Antibody Fv substitutions against Caenorhabditis elegans vitellogenin-1

The starting design is an antibody Fv with no reliably predicted position on its target, a segment of the yolk protein precursor vitellogenin-1 (vit-1).

Target sequence: SVCKVQKNQIRTFDDVLYNTPLTTCYSLIAKDCSEEPTFAVLSKKTEKNSEEMIIKVIRGEQEIVAQLQNEEIRVKVDGKKILSEDYSAHQIERLGESDIVIELPEGEVRFDGYTIKTQLPSYSRKNQLCGLCGNNDDESTNEFYTSDNTETKDIEEFHRSYLLKNEECE

Starting design: VH: EVQLVQSGAEVKKPGSSVKVSCKASGGTFSSYYISWVRQAPGQGLEWMGGIIPIFGKANYAQKFQGRVTITADESTSTAYMELSSLRSEDTAVYYCARGPSYRTTFDYWGQGTLVTVSS VL: NFMLTQPHSVSESPGKTVTISCTRSSGSIASNFVQWYQQRPGSAPTTVIYEDYQRPSGVPDRFSGSIDSSSNSASLTISGLKTEDEADYYCQSYDSSNHYWVFGGGTKLTVL

Predicted complex (target, then binder):
């Protein structure tokens, strides 16, 4: 299953397509919401009117932040900038000058500054996923579940429930 | 500005439990590490454990494994530390602290919560 | 787990320079960032140095951090010592192998 975030659109793990403009605040894209969480993927825009994003991946006890700078991907692991020759030691693969893959325990995240693809195997964590990418339950209804697991038909309520708002972002 | 505000002082009997809260304001809560550190009277700082709220999984110092439970409520931007089976040597000031990443620093500290365990 | 050892106390006169050491017992001091916290009596700790050398906004430049790989130690140096610097100082580092925040035992700085 693949969730794609690009150009203010999300195509969920359950193949539901909707428009949900990201902001300069982080939003929860996908997370293992089981009793033993293994990963979280978050993203925000670099600027209010940009399609360029910053991604944050929490994997176990590591924090990986990536963004495009000067047409190259810059990666920080636990706040420390790392160079492309060190990527493999952190389970990161460089596919091109501006394109990387970050391994997850049972999948991967591909990121190029403008597109986030979260890929999970079909057998992983069904109905235990949460975030803007949905729960991967093989249902493509228009019913969305907020972060408190409340069904809603309001896309903006759904989006707000996964928004990590603070006074330094909009 | 980021602020961490903790619950008030408590007096507890041996064998009971205490739950201390730590509410964050003025900054991002869910994707940062929230840590609990205690300081017995006249003693140094001792790390107890911590949590990344968005991740939801806590880790604990071995000394406290089995007696401490750390949780977070993202909707209220509040972390909690519960210490059970209290003893007189658990009398201490309990601090929460936030780090901007897992492994760099604690950049903001709560004001501390005095827990006194006496019969 | 490794330990961080600090002197119990140090003292120095106003205007002078003091250095507080923080020695790591096993593994390299350079493997993980070192932080320094200041704690005045009755107050919560505050950060004076993070990531080995960096000062948070509002911390005067007379506070500096250093790393010495040959002695496997970190140091906090305070120049132009003022009476307001009288406090306890703690170093801290992260043990990435055991996922554990390690604090030094603390150093009481007395300004004579």
């Amino acid at each position: 299953s693949v969730c794609k975030v690009q150009k203010n659109q999300i195509r969920t793990f359950d193949d539901v397509l909707y428009n949900t403009p990201l902001t300069t605040c982080y939003s929860l894209i996908a997370k293992d919401c089981s009793e033993e969480p293994t990963f979280a993927v978050l993203s925000k825009k670099t600027e209010k009117n940009s399609e360029e994003m910053i991604i944050k991946v929490i994997r176990g006890e590591q924090e990986i932040v990536a963004q495009l700078q000067n047409e190259e991907i810059r990666v920080k692991v636990d706040g420390k900038k790392i160079l492309s020759e060190d990527y493999s030691a952190h389970q990161i693969e460089r596919l091109g000058e501006s394109d990387i893959v970050i391994e997850l325990p049972e999948g991967e995240v591909r990121f190029d500054g403008y597109t986030i693809k979260t890929q999970l195997p079909s057998y992983s964590r069904k109905n235990q996923l949460c975030g803007l990418c949905g729960n991967n339950d093989d249902e493509s209804t228009n019913e969305f579940y907020t972060s408190d697991n409340t069904e809603t038909k309001d896309i903006e309520e759904f989006h707000r429930s996964y928004l990590l708002k603070n006074e330094e972002c909009e | 500005e980021v602020q961490l505000v903790q619950s008030g002082a408590e007096v507890k009997k041996p064998g009971s439990s205490v739950k201390v809260s730590c509410k964050a304001s003025g900054g991002t809560f869910s994707s940062y590490y929230i840590s609990w550190v205690r300081q017995a009277p006249g003693q140094g700082l001792e790390w107890m454990g911590g949590i990344i709220p968005i991740f939801g999984k806590a880790n604990y110092a071995q000394k406290f494994q089995g007696r401490v439970t750390i949780t977070a409520d993202e909707s209220t931007s509040t972390a909690y530390m519960e210490l059970s089976s209290l003893r007189s040597e658990d009398t201490a000031v309990y601090y929460c602290a936030r780090g901007p990443s897992y492994r760099t620093t604690f950049d903001y500290w709560g004001q501390g919560t005095l827990v006194t365990v006496s019969s | 787990n490794f330990m961080l050892t600090q002197p119990h106390s140090v003292s120095e006169s106003p205007g002078k320079t003091v250095t507080i050491s923080c020695t790591r017992s096993s593994g390299s001091i350079a493997s993980n960032f070192v932080q320094w916290y200041q704690q005045r009596p009755g107050s919560a700790p505050t950060t004076v140095i993070y990531e080995d050398y960096q000062r948070p906004s509002g911390v005067p430049d007379r506070f500096s951090g250093s790393i010495d790989s040959s002695s496997n130690s970190a140091s906090l140096t305070i120049s132009g010592l003022k009476t307001e610097d009288e406090a306890d100082y703690y170093c801290q580092s992260y043990d990435s192998s055991n996922h554990y925040w390690v604090f030094g035992g603390g150093t009481k700085l007395t300004v004579l």

Every structure and effect described here comes from computational prediction, not from measurement. Numbering is sequential along each chain and follows no antibody scheme. Binder residues are labelled heavy or light, and the starting design serves as the first lead.

Variant 1. Light H99K leaves predicted binding unchanged and poor. Lysine puts a flexible, positively charged side chain in CDR-L3, but neither version has a dependable pose, so there are no contacts to compare. The starting design stays.

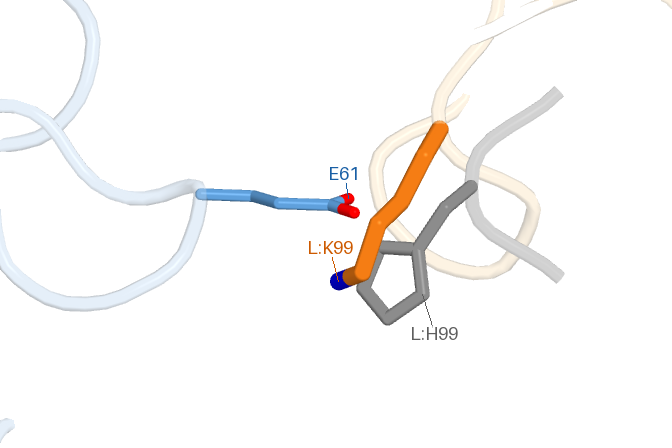
Light H99K near target Glu61, with the old side chain gray, the new one orange and target residues blue. Throughout, dashed lines are the polar contacts of just the one model drawn; the text counts only contacts that most of the models share.

Variant 2. With heavy T28L, predicted binding is unchanged. Exchanging a small polar residue in CDR-H1 for a larger hydrophobic one leaves the placement of the Fv just as uncertain, and the substitution is dropped.

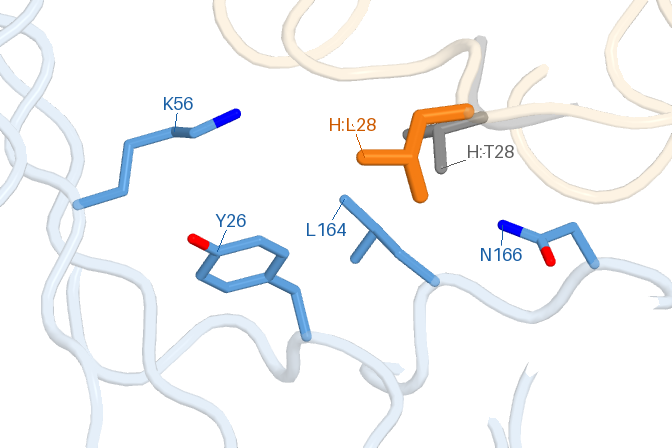
Heavy T28L with target Tyr26, Lys56, Leu164 and Asn166.

Variant 3. Heavy I52R/I54L with light N32D is predicted to boost binding greatly. The Fv now takes a defined position. In CDR-H2, heavy Arg52 lies against target Ile58, presumably through its aliphatic stem, and heavy Leu54 meets target Lys31 and Leu42. Light Asp32 has no consistent partner. The gain cannot be assigned to any one substitution, and all three enter the current lead.

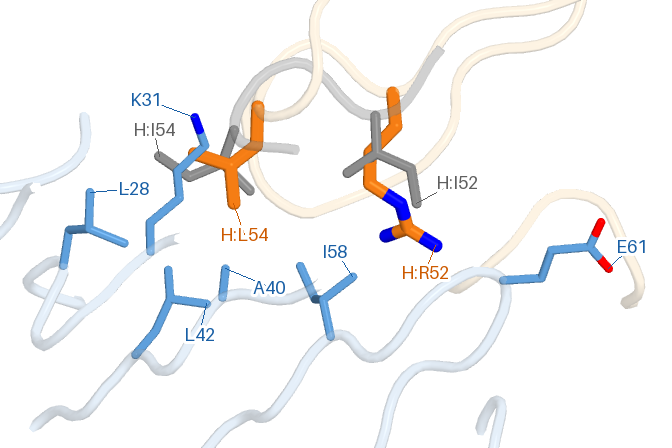
Heavy I52R/I54L with target Lys31, Leu42, Ile58 and their neighbors.

Variant 4. Heavy L54I/G99S/S101N is computed to be unfavorable. In the current lead, heavy Leu54 rests on target Lys31 and Leu42, while in CDR-H3 heavy Ser101 hydrogen-bonds to target Asp78 and heavy Gly99 makes no lasting contact. The variant no longer docks reliably and is discarded. Replacing a glycine could restrict the loop's shape, but either contact residue could also be responsible.

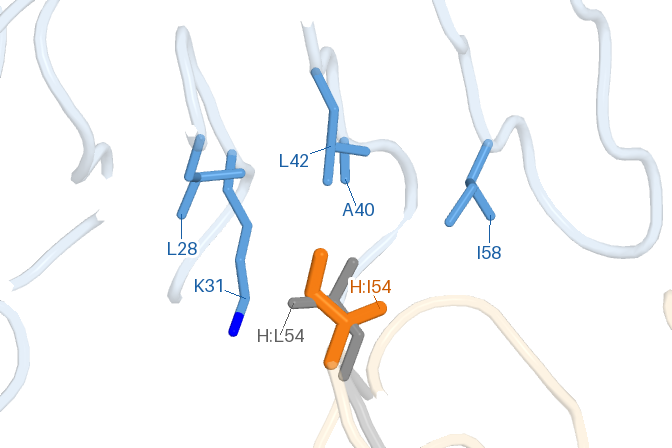
Heavy L54I with target Leu28, Lys31, Ala40, Leu42 and Ile58.

Variant 5. Heavy Y33A/R52I/L54I/P100R with light D32N is expected to enhance affinity. Heavy Arg100 forms a salt bridge with target Glu63, whereas proline lay against target Asp78. Heavy Ile52 keeps the contact with target Ile58. Heavy Ile54 exchanges packing against target Lys31 and Leu42 for the hydrophobic Leu28 and Leu164, and its backbone hydrogen-bonds to Lys31. Heavy Ser30 also reaches target Leu164, while heavy Phe55 leaves target Lys31. Heavy 33 and light 32 have no stable contact before or after. This becomes the current lead. Three substitutions are reversions, so heavy Y33A/P100R alone is enough to give the starting design a defined pose.

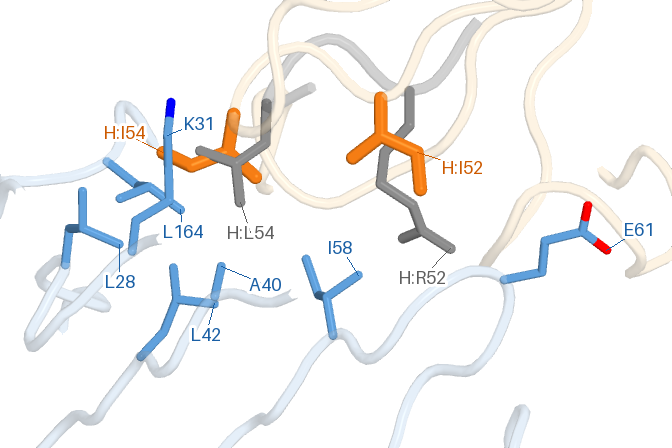
Heavy R52I/L54I with target Leu28, Lys31, Ile58, Leu164 and their neighbors.

Variant 6. Heavy F55V/S101K is predicted to be severely damaging. Heavy Phe55 covers target Pro37, Phe39, Ala40 and Ile58, and heavy Ser101 hydrogen-bonds to target Asp78 and the Glu61 backbone. With both replaced, no trustworthy pose remains. Valine may be too short for the hydrophobic patch, or lysine too long for the serine's site despite the nearby acids. The current lead stands.

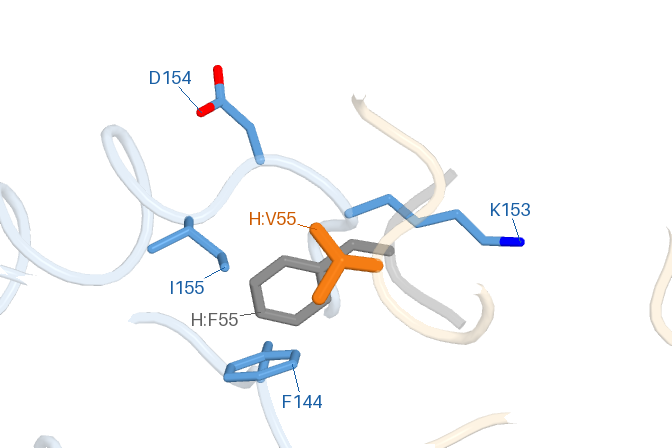
Heavy F55V, with the old binder laid onto the new pose, near target Phe144, Lys153, Asp154 and Ile155.

Variant 7. With heavy G27S/R100Y/S101Y, predicted binding is sharply reduced. Heavy Gly27 only grazes target Lys165 and Asn166, but heavy Arg100 and Ser101 make polar bonds to target Glu61, Glu63 and Asp78. The variant has no settled position and is not kept. Two adjacent aromatic rings may crowd this acidic surface, although the loss of glycine could contribute.

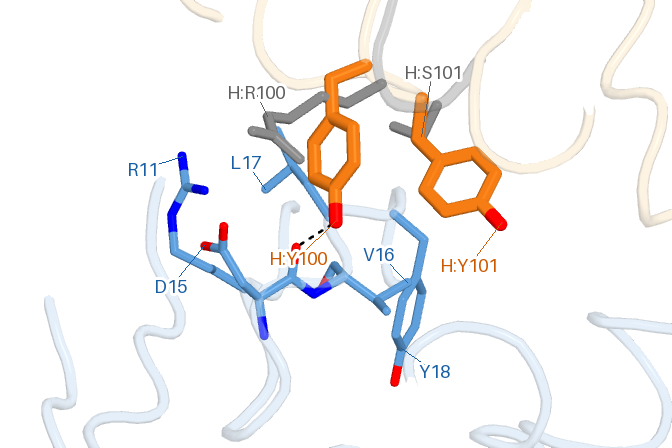
Heavy R100Y/S101Y, with the old binder laid onto the new pose, near target Arg11 and Asp15 through Tyr18.

Variant 8. Heavy G50V/T104S is predicted to be tolerated, with essentially no change. Heavy 50 has no regular partner as glycine or valine, and heavy Ser104 sits against target Asp78 as threonine does, suggesting that the methyl group is dispensable. Heavy Arg103 trades its salt bridge with target Asp78 for packing against Glu61. The current lead is retained.

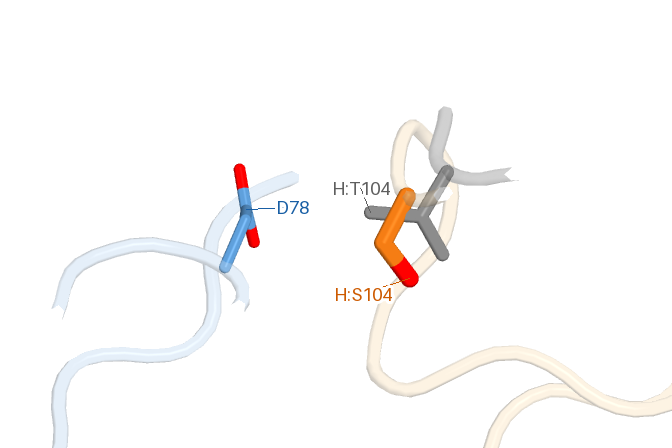
Heavy T104S beside target Asp78.

Variant 9. Heavy S31I/Y32H/G50V/R100P is computed to be favorable. Heavy 31 gives up a hydrogen bond to target Lys56 and lays a hydrophobic side chain against target Tyr26. Heavy 32 loses its faint contact with that lysine, and heavy 50 still has no partner. The restored heavy Pro100 merely brushes target Glu63, so the salt bridge goes, as does the bond from heavy Ser101 to target Asp78. In return, the heavy Phe55 backbone bonds to target Lys31, and target Glu61 gains a hydrogen bond from heavy Asn59 and a salt bridge from heavy Arg103. The gains apparently outweigh the losses, and all four substitutions carry forward.

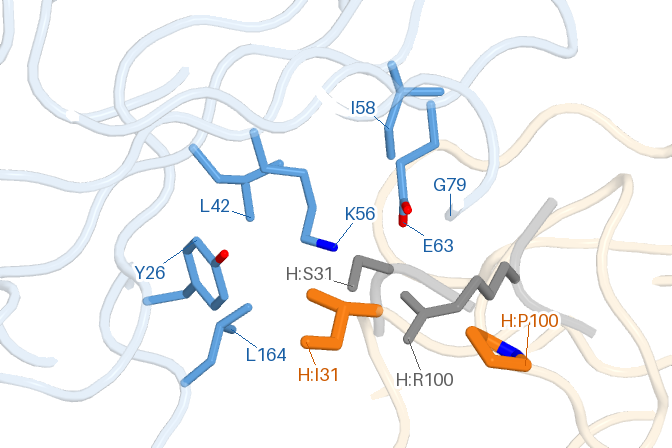
Heavy S31I/R100P with target Tyr26, Lys56, Glu63 and surrounding residues.

Variant 10. Heavy I31D/H32Y with light H99K is expected to reduce affinity. Heavy Asp31 forms a salt bridge with target Lys56 and touches Leu164, in place of isoleucine's packing against Tyr26. Light Lys99 stays beside target Glu61 but lacks histidine's hydrogen bond. Heavy Phe55 loses target Ala40, and heavy Arg103 loses its bridge to target Glu61. Heavy 32 remains without a steady partner. The new charge pair seemingly fails to offset the other changes, and the set is dropped.

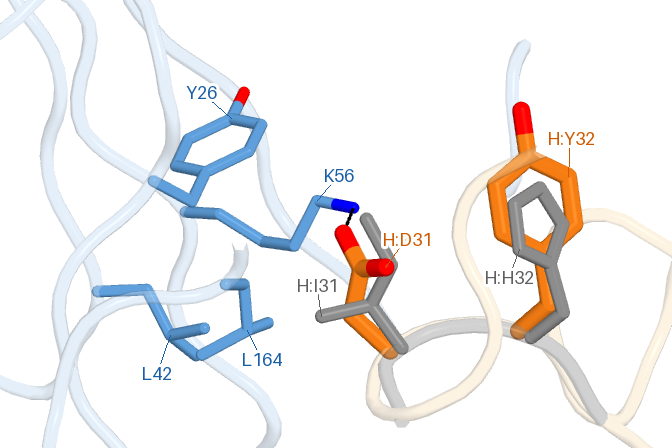
Heavy I31D/H32Y with target Tyr26, Leu42, Lys56 and Leu164.

Variant 11. With heavy T28Y and light Y53N, predicted binding is improved. Heavy Thr28 touches target Leu164 and hydrogen-bonds to Asn166. The larger tyrosine spreads across target Tyr26, Leu164 and Asn166 and hydrogen-bonds to the Tyr26 backbone. Heavy Ser75 adds a backbone hydrogen bond to target Lys165. Light 53, in CDR-L2, has no persistent contact in either form, so heavy Tyr28 is the likelier contributor, though it is not tested alone. Both join the current lead.

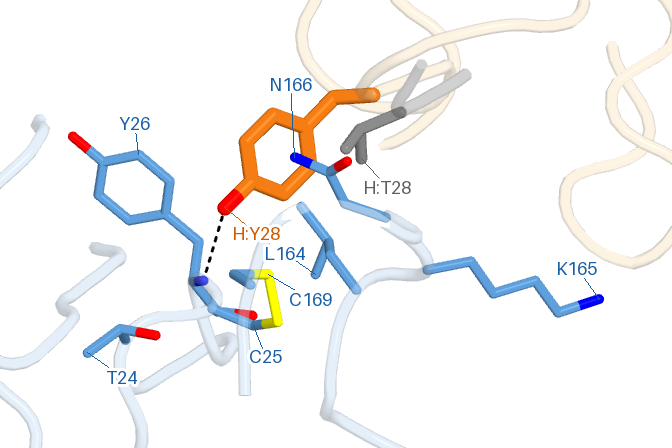
Heavy T28Y with target Tyr26, Leu164, Lys165, Asn166 and nearby residues.

Variant 12. Heavy S101N with light F33Y/N98L is computed to be about neutral. Heavy 101 shifts from target Glu63 to Asp78, touching it and bonding to its backbone. Light Tyr33 turns a glancing contact with target Lys80 into a hydrogen bond, while light 98 stays unengaged. Heavy Ile31 and Tyr102 gain target Ile58, but heavy Ile31 leaves target Tyr26, and heavy Ser30 and Ile54 leave target Leu164. These exchanges appear to cancel, and the current lead stays.

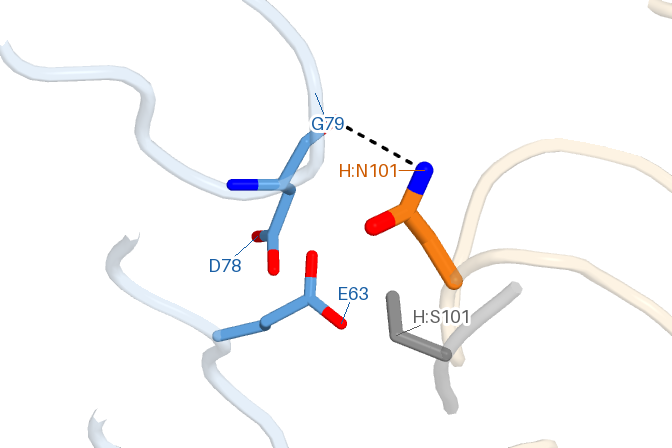
Heavy S101N with target Glu63, Asp78 and Gly79.

Variant 13. Heavy H32Y is predicted to diminish binding. Neither residue holds a target contact, so direct interactions do not explain the result. Elsewhere, heavy Ser30, Ser75 and Ser101 lose target Leu164, Lys165 and Glu63, respectively, while heavy Tyr28 gains target Lys165 and heavy Arg103 gains target Gln62 and a bridge to Asp78. The smaller histidine may position the neighboring loops better, and it is kept.

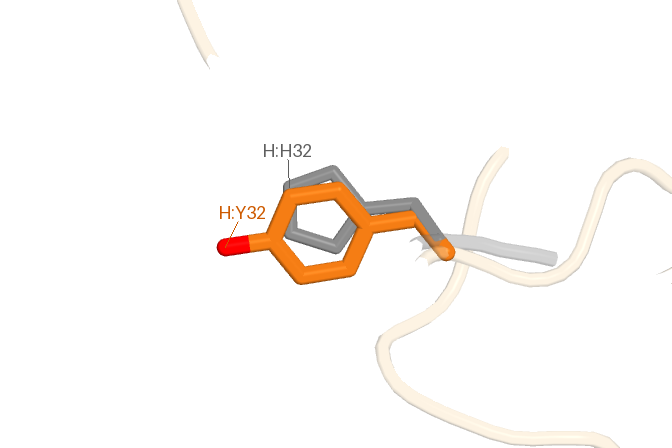
Heavy H32Y, with no target residue close enough to be drawn.

Variant 14. Heavy H32Y/I52R with light F33Y is computed to be unfavorable. Heavy Arg52 contacts target Ile58 more fully than isoleucine does and bonds to the Glu61 backbone. Light Tyr33 lies against and hydrogen-bonds to target Lys80, which phenylalanine hardly reaches. Other contacts appear too, but heavy Ile31 loses target Tyr26, and heavy Ser30 and Ile54 lose target Leu164. Variant 12 tolerates those same losses, so heavy H32Y, unfavorable by itself, is a plausible cause. Nothing carries forward.

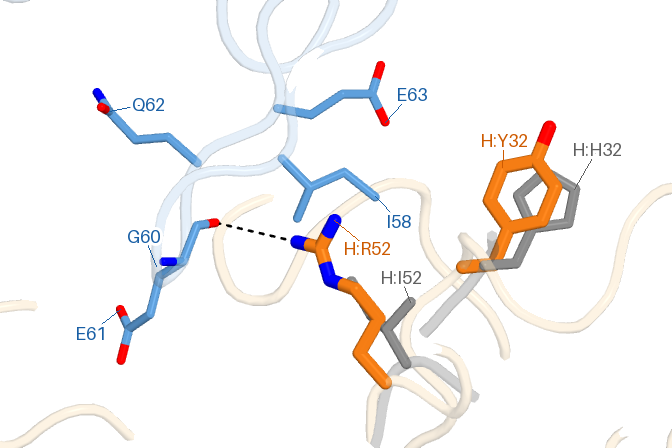
Heavy H32Y/I52R with target Ile58 and Gly60 through Glu63.

Variant 15. Heavy F55M is expected to enhance affinity. Methionine keeps phenylalanine's contacts with target Pro37, Phe39 and Ile58 and exchanges Ala40 for Thr38. A long, flexible hydrophobic chain may follow this junction of loop and strand more closely than a rigid ring can. The gain belongs to this single substitution, which enters the current lead.

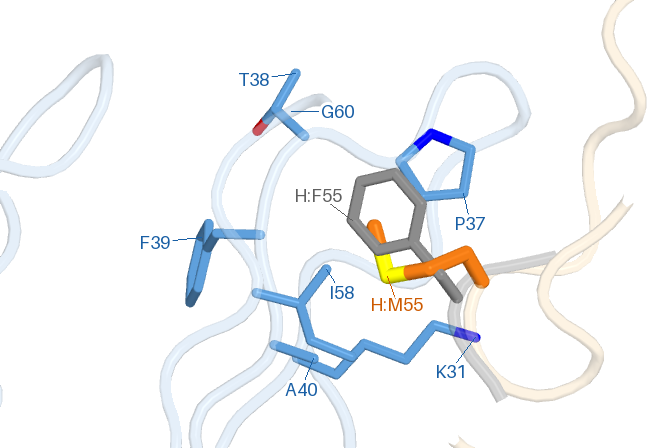
Heavy F55M with target Pro37, Thr38, Phe39, Ala40 and Ile58.

Variant 16. Heavy Y102R is predicted to be damaging. Tyrosine rests against target Glu61, whereas arginine scarcely reaches it and forms no salt bridge despite its opposite charge. Heavy Ser101 loses target Glu63, and heavy Arg103 picks up target Gln62. The ring's flat surface seems more useful here than a positive charge, so tyrosine stays.

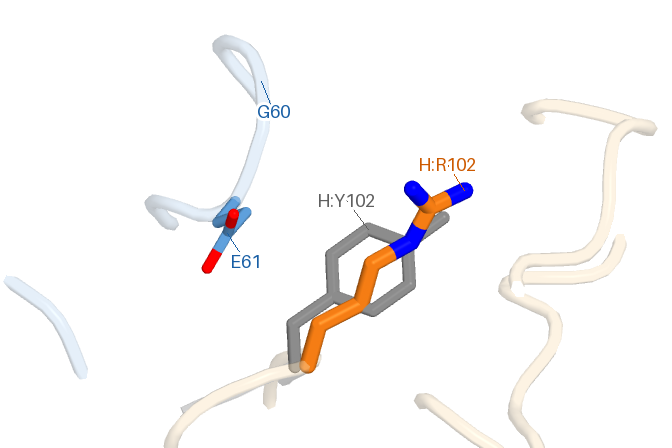
Heavy Y102R beside target Gly60 and Glu61.

Variant 17. With heavy A33I/P100E, predicted binding is reduced. Heavy 33 has no stable partner either way, and heavy Glu100 loses proline's marginal contact with target Glu63. The salt bridge from heavy Lys57 to target Glu36 disappears, along with the packing of heavy Tyr102 against target Glu61. New contacts from heavy Ile54, Asn59 and Ser101 to target Leu42, Glu61 and Glu63, respectively, do not compensate. Repulsion from the acidic patch or extra bulk at heavy 33 may shift the loops. Neither substitution is kept.

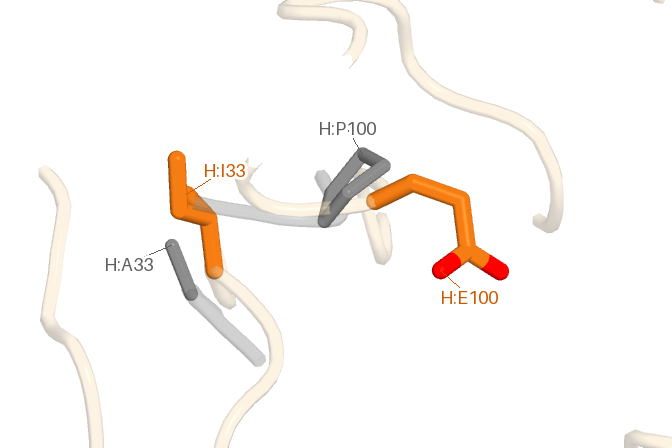
Heavy A33I/P100E, with no target residue close enough to be drawn.

The best design overall is variant 15, which differs from the start by heavy T28Y/S31I/Y32H/Y33A/G50V/F55M and light Y53N. Its interface is modelled with confidence, and its predicted binding is greatly improved.

Final design: VH: EVQLVQSGAEVKKPGSSVKVSCKASGGYFSIHAISWVRQAPGQGLEWMGVIIPIMGKANYAQKFQGRVTITADESTSTAYMELSSLRSEDTAVYYCARGPSYRTTFDYWGQGTLVTVSS VL: NFMLTQPHSVSESPGKTVTISCTRSSGSIASNFVQWYQQRPGSAPTTVIYEDNQRPSGVPDRFSGSIDSSSNSASLTISGLKTEDEADYYCQSYDSSNHYWVFGGGTKLTVL

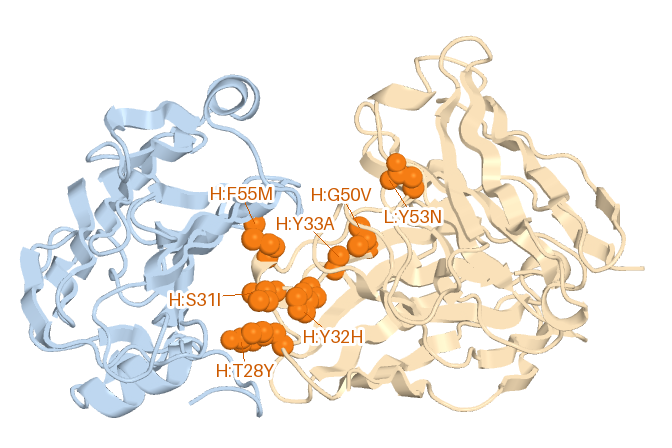
The whole final complex, with the target pale blue, the binder pale orange and side chains that differ from the start as orange spheres.

The predictions favor a binder that covers the target's hydrophobic surface with CDR-H1 and CDR-H2. Tyrosine at heavy 28 supplies a ring and a hydrogen bond at target Tyr26, and it shares target Leu164 with heavy Ser30, Ile31 and Ile54. The two isoleucines extend this nonpolar cover to target Leu42 and Leu28, respectively. Heavy 55 does best with flexible methionine over target Pro37, Phe39 and Ile58, with the positive heavy Lys57 pairing with target Glu36 alongside.

At the acidic patch of target Glu61, Glu63 and Asp78, the predictions favor close fit and hydrogen bonding: a small polar residue at heavy 101, tyrosine at heavy 102, packing from heavy Arg103 and Thr104, and bonds from light Tyr94 and His99 to target Glu61. Added positive charge is no dependable gain, since arginine is dispensable at heavy 100 and unfavorable at heavy 102. The clearest substitutions to avoid are heavy Y102R and H32Y. Aspartate at heavy 31, valine at heavy 55, glutamate at heavy 100 and bulky residues at heavy 101 also warrant caution, though each appears only in combination with other changes.